# Nanobody variants against a Thermotogae anti-anti-sigma factor

The target was the anti-anti-sigma regulatory factor (antagonist of anti-sigma factor) from Thermotogae.

Target sequence: MFEFKKANDEIGVISLVKRARITGEMSANFRKWQETVDLKSCSTVIVDGNNIEFIDSMGIAALISIYKTVSAKGSDLILVNLSEEIKKLLNTLRLDRLFIIKNCSVVEAIKDLC

Starting nanobody, numbered sequentially along the chain: DVQLVESGGGLVQAGGSLRLSCAASGFTSNVYQMYWGRQAPGKGREWVSGIDSILGTIYYADSVKGRFTISRDNAKNTLYLQMNNLKPEDTALYYCARRELGFNGEKYWGQGTQVTVSS

This is the structural model for those sequences.
């Protein structure tokens, strides 16, 4: 369900392989899965929200955990392709200020074009 | 409009100390990360130490823990790096960087200041 791919030596991309809601058991699975990913090898981690239909508080806690892991090593976490609904959710929870959020494709983010 | 200016570099003997400054101007966001990085001749860039404005967390690379101290003076918009017990392998161009967080957060770099540690 979840995928991590290195775009190059410095950039890793987290994505869903198909559209899904990150809620309940799926959000618990996301949290466990991301703990197995070698995030520390990347200077930039991109989360592609293209297939994320919704995310609950446990899934958001997993994103915060990713933020803390990459920040401890001086790396960046960038969220791209978030739906307007997810951006509004983050704003309602006052978490939109914690993440770097860009309205661009993964390719554009990799090239720093947004 | 925005600018990061490093200062305080120089030549110092091994075991010595230097304090680097990074003056920030023109930035309007108070939600950011700032950090020091360095690049030695013929080597890649290495992140050194950083601070998070929201969480207030301070981080250090393992290679500098216990020797370097990051701090900031908010009234002067200045980030500092106190470097103690310097070693020849600390020789590098030291630059500060600012990553603005939130929507469309951008990353900015200074030009850097040279630190040379002689044996």
């Amino acid at each position: 369900m979840f995928e991590f791919k290195k775009a190059n030596d410095e950039i890793g991309v987290i994505s869903l392989v198909k559209r899904a809601r990150i809620t309940g058991e799926m959000s618990a699975n996301f949290r466990k899965w991301q703990e197995t990913v070698d995030l520390k090898s990347c200077s930039t981690v991109i989360v592609d929200g293209n297939n994320i239909e919704f995310i609950d508080s446990m899934g958001i806690a997993a994103l915060i955990s990713i933020y803390k892991t990459v920040s401890a090593k001086g790396s960046d976490l960038i969220l791209v392709n978030l739906s307007e609904e997810i951006k509004k959710l983050l704003n309602t929870l006052r978490l939109d200020r914690l993440f770097i959020i860009k309205n661009c494709s993964v390719v554009e983010a990799i090239k720093d074009l947004c | 409009d925005v600018q990061l200016v490093e200062s305080g570099g120089g030549l110092v003997q091994a075991g010595g100390s230097l304090r680097l400054s990074c003056a920030a101007s023109g930035f309007t966001s108070n939600v950011y990360q700032m950090y020091w990085g360095r690049q030695a001749p013929g080597k890649g860039r290495e992140w050194v130490s950083g601070i998070d404005s929201i969480l207030g967390t301070i981080y250090y690379a393992d290679s500098v823990k216990g020797r370097f101290t990051i701090s900031r003076d908010n009234a002067k918009n200045t980030l500092y790096l106190q470097m103690n017990n310097l070693k020849p392998e600390d020789t590098a161009l030291y630059y500060c960087a600012r990553r603005e967080l939130g929507f469309n957060g951008e990353k900015y770099w200074g030009q850097g200041t040279q630190v040379t540690v002689s044996s």

All structures and outcomes here were predicted rather than measured, and real binding may differ.

Trial 1. Leucine in place of Arg99, in the binder's CDR3 loop, ranked lower than the starting design, which remained the reference. Arginine had lain against target Ile100 and formed a salt bridge with target Asp76. The variant could not be placed reliably on the target, perhaps because leucine cannot pair with that negative charge.

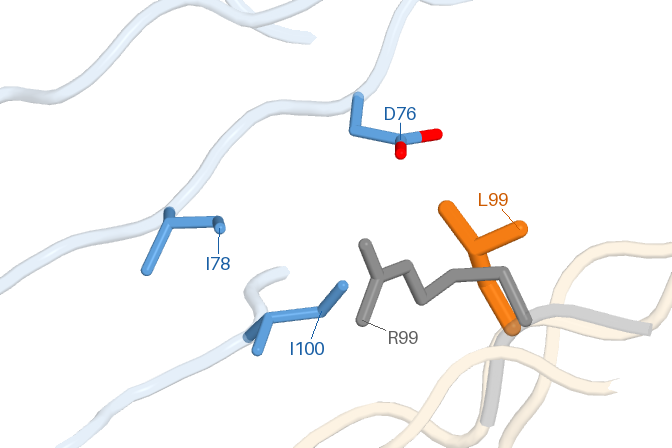
Leucine in place of Arg99, with the old side chain gray, the new one orange and target Asp76, Ile78 and Ile100 blue. In every panel, a dashed line is a polar contact in that particular model; the text counts only contacts that most of the models share.

Trial 2. With asparagine in place of Tyr59 in CDR2, the design ranked about level with the reference, which was kept. Tyrosine had touched target Ser71 and Ala72, while the smaller asparagine reached only Ala72. Hydrogen bonds from binder Asn30 to target Arg97 and binder Gln33 to target Ser71 also disappeared, suggesting that neither they nor the ring were essential.

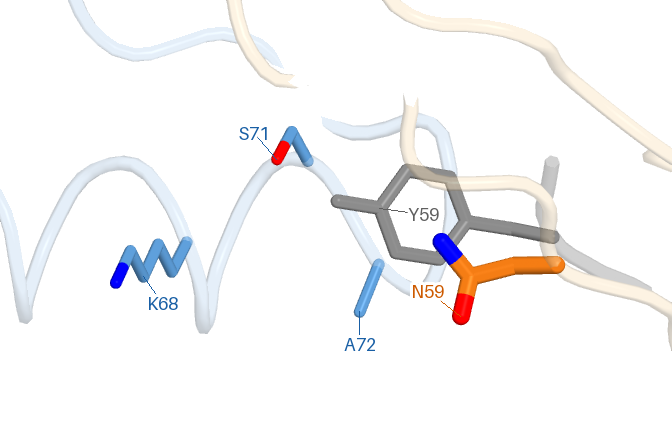
Asparagine in place of Tyr59, beside target Lys68, Ser71 and Ala72.

Trial 3. Glutamate in place of Gly102 in CDR3 ranked far lower. The glycine backbone had hydrogen-bonded to the backbone of target Phe99 and Ile101, and the mutation left no dependable model of the complex. Such a close approach probably leaves little room for a side chain, especially a charged one.

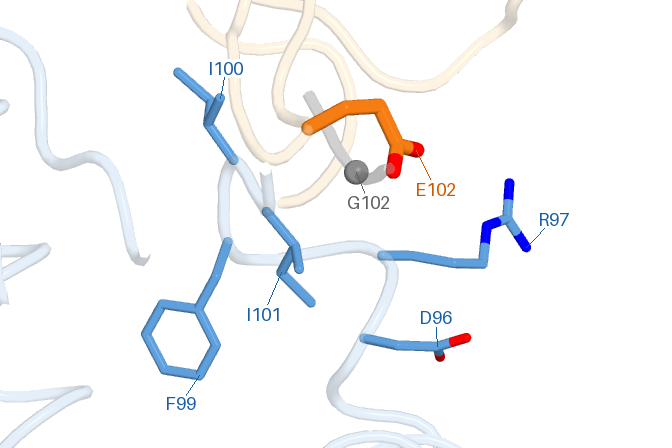
Glutamate in place of Gly102, laid onto the reference's pose near target Asp96, Phe99 and Ile101.

Trial 4. Threonine in place of Glu100 in CDR3 ranked lower. Glutamate had only grazed target Ile100, yet the variant's position on the target became uncertain. The contacts did not explain this result.

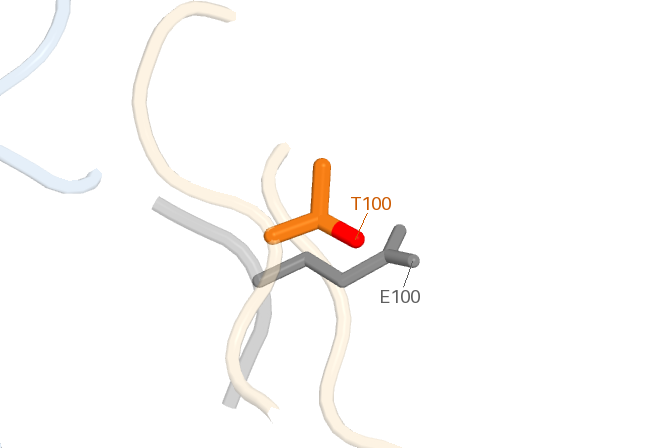
Threonine in place of Glu100, with no target residue near enough to draw.

Trial 5. The variant with tyrosine in place of Asn104 in CDR3 ranked far lower. Asparagine had shared a backbone hydrogen bond with target Ile101, and no convincing complex emerged with tyrosine. Since that bond did not involve the side chain, the ring may have acted by crowding or reshaping the loop.

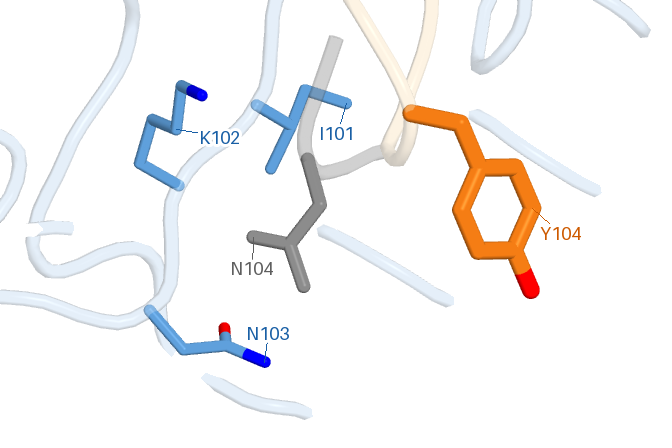
Tyrosine in place of Asn104, near target Ile101, Lys102 and Asn103.

Trial 6. Phenylalanine in place of Leu101 in CDR3 ranked lower. Leucine had made a hydrophobic contact with target Ile100, whereas the variant had no reliable placement. Both side chains are nonpolar, so the ring's size or shape was the likelier difficulty.

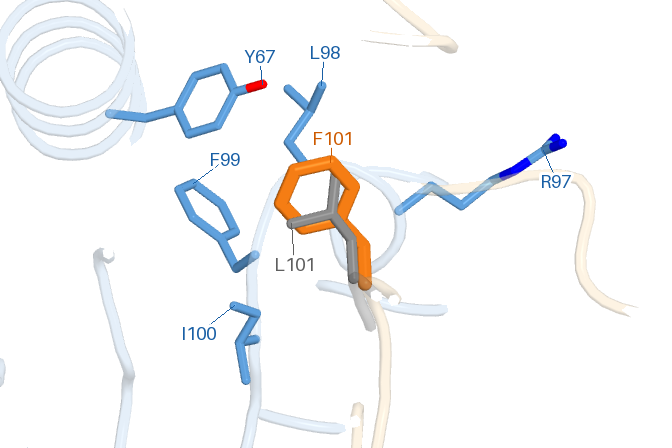
Phenylalanine in place of Leu101, among target Tyr67, Leu98 and Ile100.

Trial 7. With tryptophan in place of Tyr59 in CDR2, the design ranked far lower. Tyrosine had rested on the target helix at Ser71 and Ala72, but the new complex was too uncertain to interpret. Given that asparagine was tolerated, this position seemed to accept shrinking more readily than enlargement.

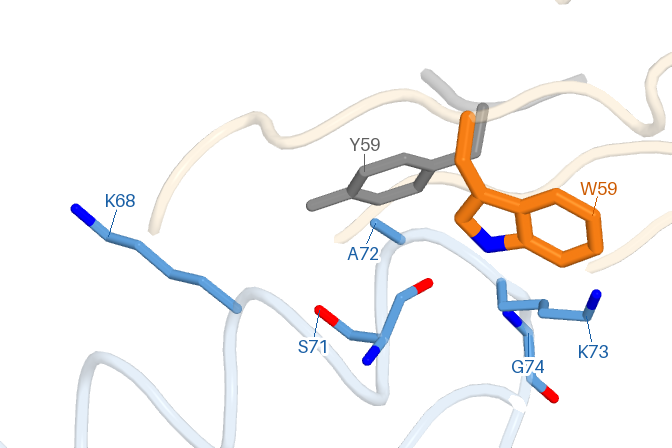
Tryptophan in place of Tyr59, beside target Ser71, Ala72 and Lys73.

Trial 8. Glutamate in place of Tyr59 in CDR2, together with isoleucine in place of Leu101 in CDR3, ranked far lower. The original residues had met the target helix and target Ile100 respectively, and the variant found no trustworthy arrangement. The new charge, the branching close to the backbone, or both could have been responsible.

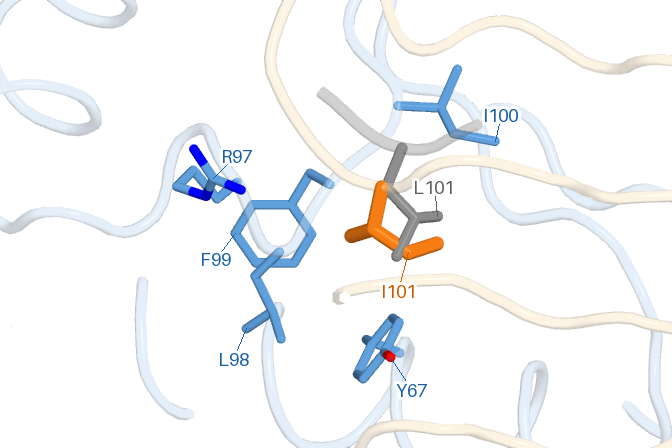
Isoleucine in place of Leu101, near target Tyr67, Leu98 and Ile100.

Trial 9. Phenylalanine in place of Asn104 in CDR3 ranked lower. The prediction was too unsure to show whether the backbone bond to target Ile101 survived. The drop was smaller than with tyrosine, but both results suggested that an aromatic ring suited this position poorly.

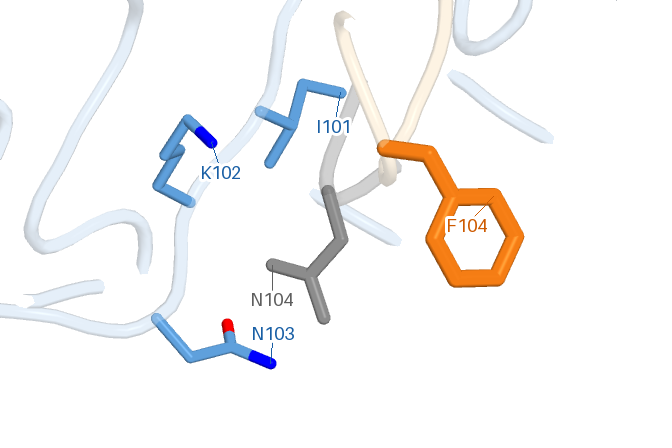
Phenylalanine in place of Asn104, beside target Ile101, Lys102 and Asn103.

Trial 10. Tyrosine in place of Phe103 in CDR3 ranked higher, and this variant became the reference. The ring stayed against target Ile101 and exchanged contact with target Asn103 for Lys87, while binder Asn104 lost its backbone bond to target Ile101. The added hydroxyl may have suited the polar surroundings, although no hydrogen bond to it was modelled.

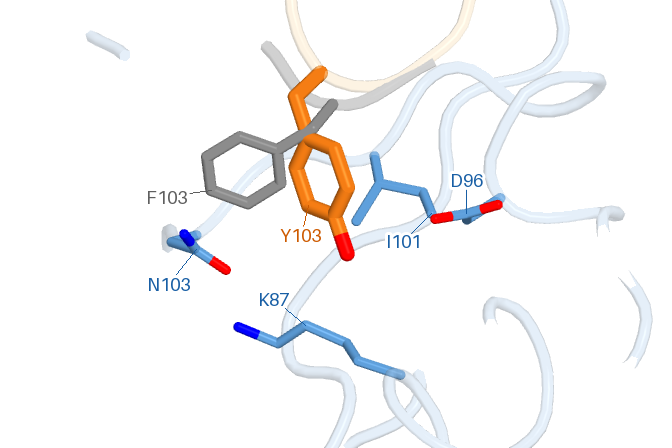
Tyrosine in place of Phe103, among target Lys87, Asp96, Ile101 and Asn103.

Trial 11. Valine in place of Ile54 in CDR2 ranked higher and was carried forward. One carbon smaller, valine kept the hydrophobic contact with target Leu98, while binder Leu101 ceased touching that residue. These contacts offered no clear reason for the gain.

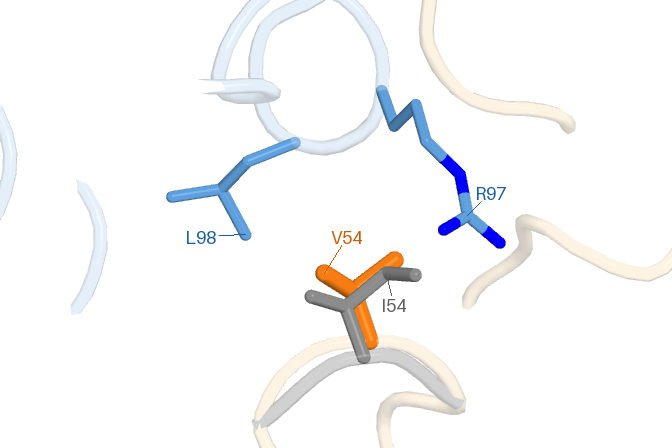
Valine in place of Ile54, next to target Arg97 and Leu98.

Trial 12. Combining isoleucine in place of Val54 with arginine in place of Tyr103 gave a design that ranked far lower. Isoleucine still met target Leu98, but arginine only brushed target Ile100 and Ile101, where tyrosine had lain against Lys87 and Ile101. Binder Gly102 also lost its backbone bond to target Ile101. Isoleucine versus valine had made a smaller difference alone, so losing the ring probably contributed.

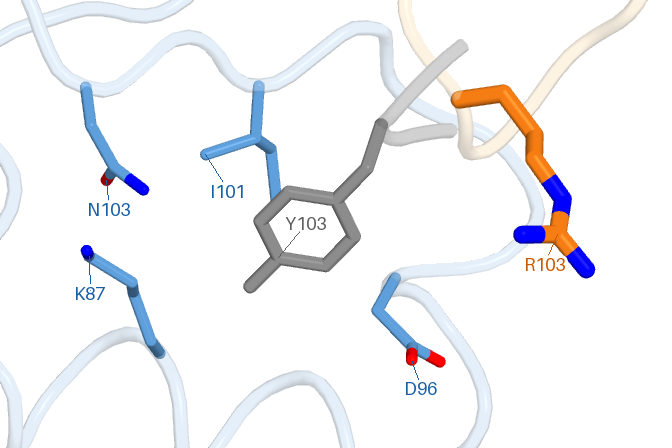
Arginine in place of Tyr103, near target Lys87, Asp96 and Ile101.

Trial 13. Asparagine in place of Val31 in CDR1 ranked far lower. Valine had leaned on target Arg97, and the variant could not be positioned with confidence. A nonpolar side chain may fit against the arginine's hydrocarbon stem better than a polar amide does.

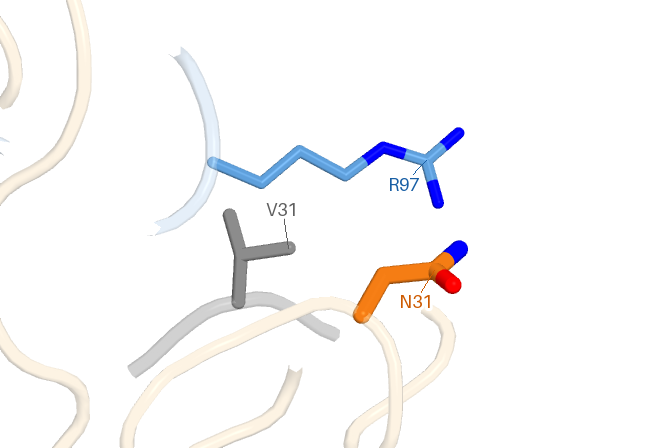
Asparagine in place of Val31, beside target Arg97.

Trial 14. With proline in place of Val31 and lysine in place of Gln33, both in CDR1, the design ranked higher and became the reference. Proline preserved the contact with target Arg97. Glutamine had hydrogen-bonded to target Tyr67 and Ser71; lysine kept Ser71, bonded to the backbone of target Ser75 and formed a salt bridge with target Asp76. Elsewhere, binder Tyr103 gained contact with target Asp96, binder Asn104 recovered its backbone bond, and binder Arg99 came near the like charge of target Lys102. The salt bridge plausibly helped, but neither mutation was tested alone.

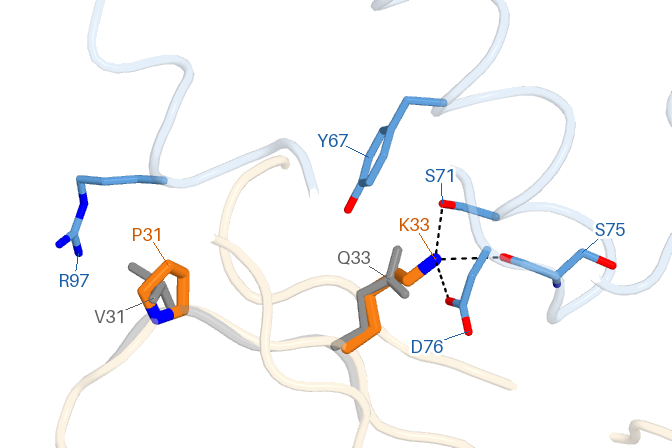
Proline in place of Val31 and lysine in place of Gln33, with target Tyr67, Ser71, Ser75, Asp76 and Arg97.

Trial 15. Asparagine in place of Arg99 in CDR3 ranked far lower. Short and neutral, it scarcely reached target Asp76, losing the salt bridge and the contact with target Ile100. Binder Leu101 gained contact with target Leu98, but the bonds from binder Asp52 to target Tyr67 and binder Asn104 to target Ile101 vanished. Arginine's reach and charge apparently outweighed any repulsion from target Lys102.

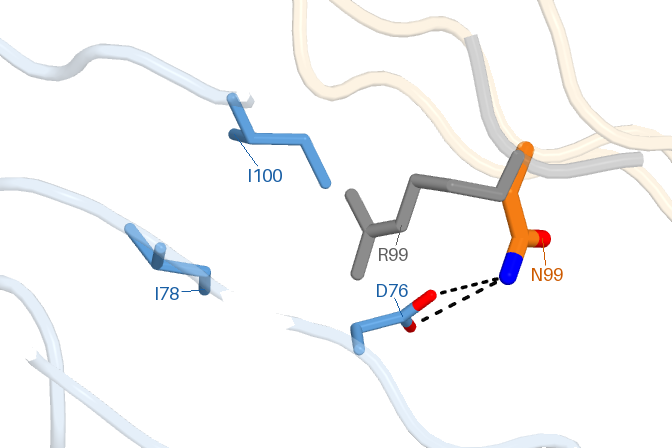
Asparagine in place of Arg99, near target Asp76, Ile78 and Ile100.

Trial 16. Isoleucine in place of both Lys33 in CDR1 and Asp52 in CDR2 ranked far lower. Binder Ile33 lost lysine's polar bonds and only skimmed target Tyr67, while binder Ile52 replaced a hydrogen bond to that tyrosine with simple packing. Binder Leu101 gained contact with target Leu98 as binder Val54 lost it, and binder Leu55 left target Tyr67 and Lys68. This patch seemed to prefer polar partners, though the mutations' effects could not be separated.

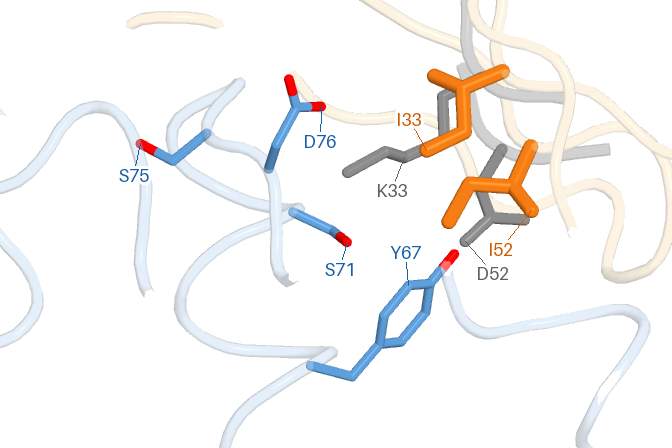
Isoleucine in place of Lys33 and Asp52, with target Tyr67, Ser71, Ser75 and Asp76.

Trial 17. Valine in place of Asp52, paired with arginine in place of Tyr103, ranked far lower. Aspartate had hydrogen-bonded to target Tyr67, and tyrosine had rested on target Asp96 and Ile101. No credible complex was predicted. Both designs carrying Arg103 fared badly, but valine's inability to make that side-chain bond may also have mattered.

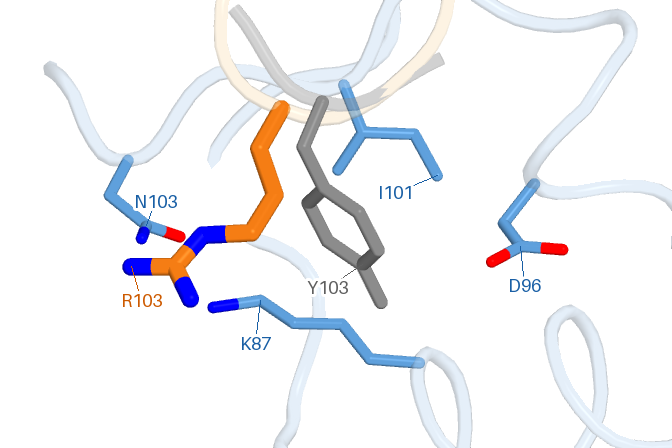
Arginine in place of Tyr103, among target Lys87, Asp96, Ile101 and Asn103.

The best design came from trial 14 and carried Pro31, Lys33, Val54 and Tyr103. It ranked far higher than the start, and its interface was predicted with confidence.

Final sequence: DVQLVESGGGLVQAGGSLRLSCAASGFTSNPYKMYWGRQAPGKGREWVSGIDSVLGTIYYADSVKGRFTISRDNAKNTLYLQMNNLKPEDTALYYCARRELGYNGEKYWGQGTQVTVSS

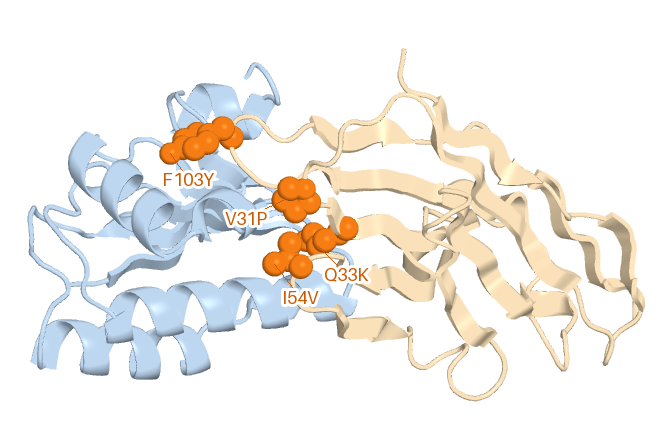
The whole final complex, with the target pale blue, the binder pale orange and side chains that differ from the start as orange spheres.

Against this target, the predictions favored a CDR3 lying backbone to backbone with target Phe99 and Ile101. On the binder, that meant glycine at 102, leucine over phenylalanine at 101, tyrosine at 103 and asparagine over an aromatic ring at 104. They also favored long, positive side chains around target Asp76, supplied by binder Arg99, Lys33 and the unvaried Lys107.

Along the target's helices, the preferred binder had compact nonpolar residues at 31 and 54, facing target Arg97 and Leu98. It also kept the hydrogen bond from Asp52 to target Tyr67, although that aspartate was only changed alongside other mutations. Binder Trp47, in the framework, and Leu55 added packing but were never varied.

The predictions argued against neutral replacements for binder Arg99, threonine at 100, glutamate at 102, asparagine at 31, tryptophan at 59 and, less directly, arginine at 103.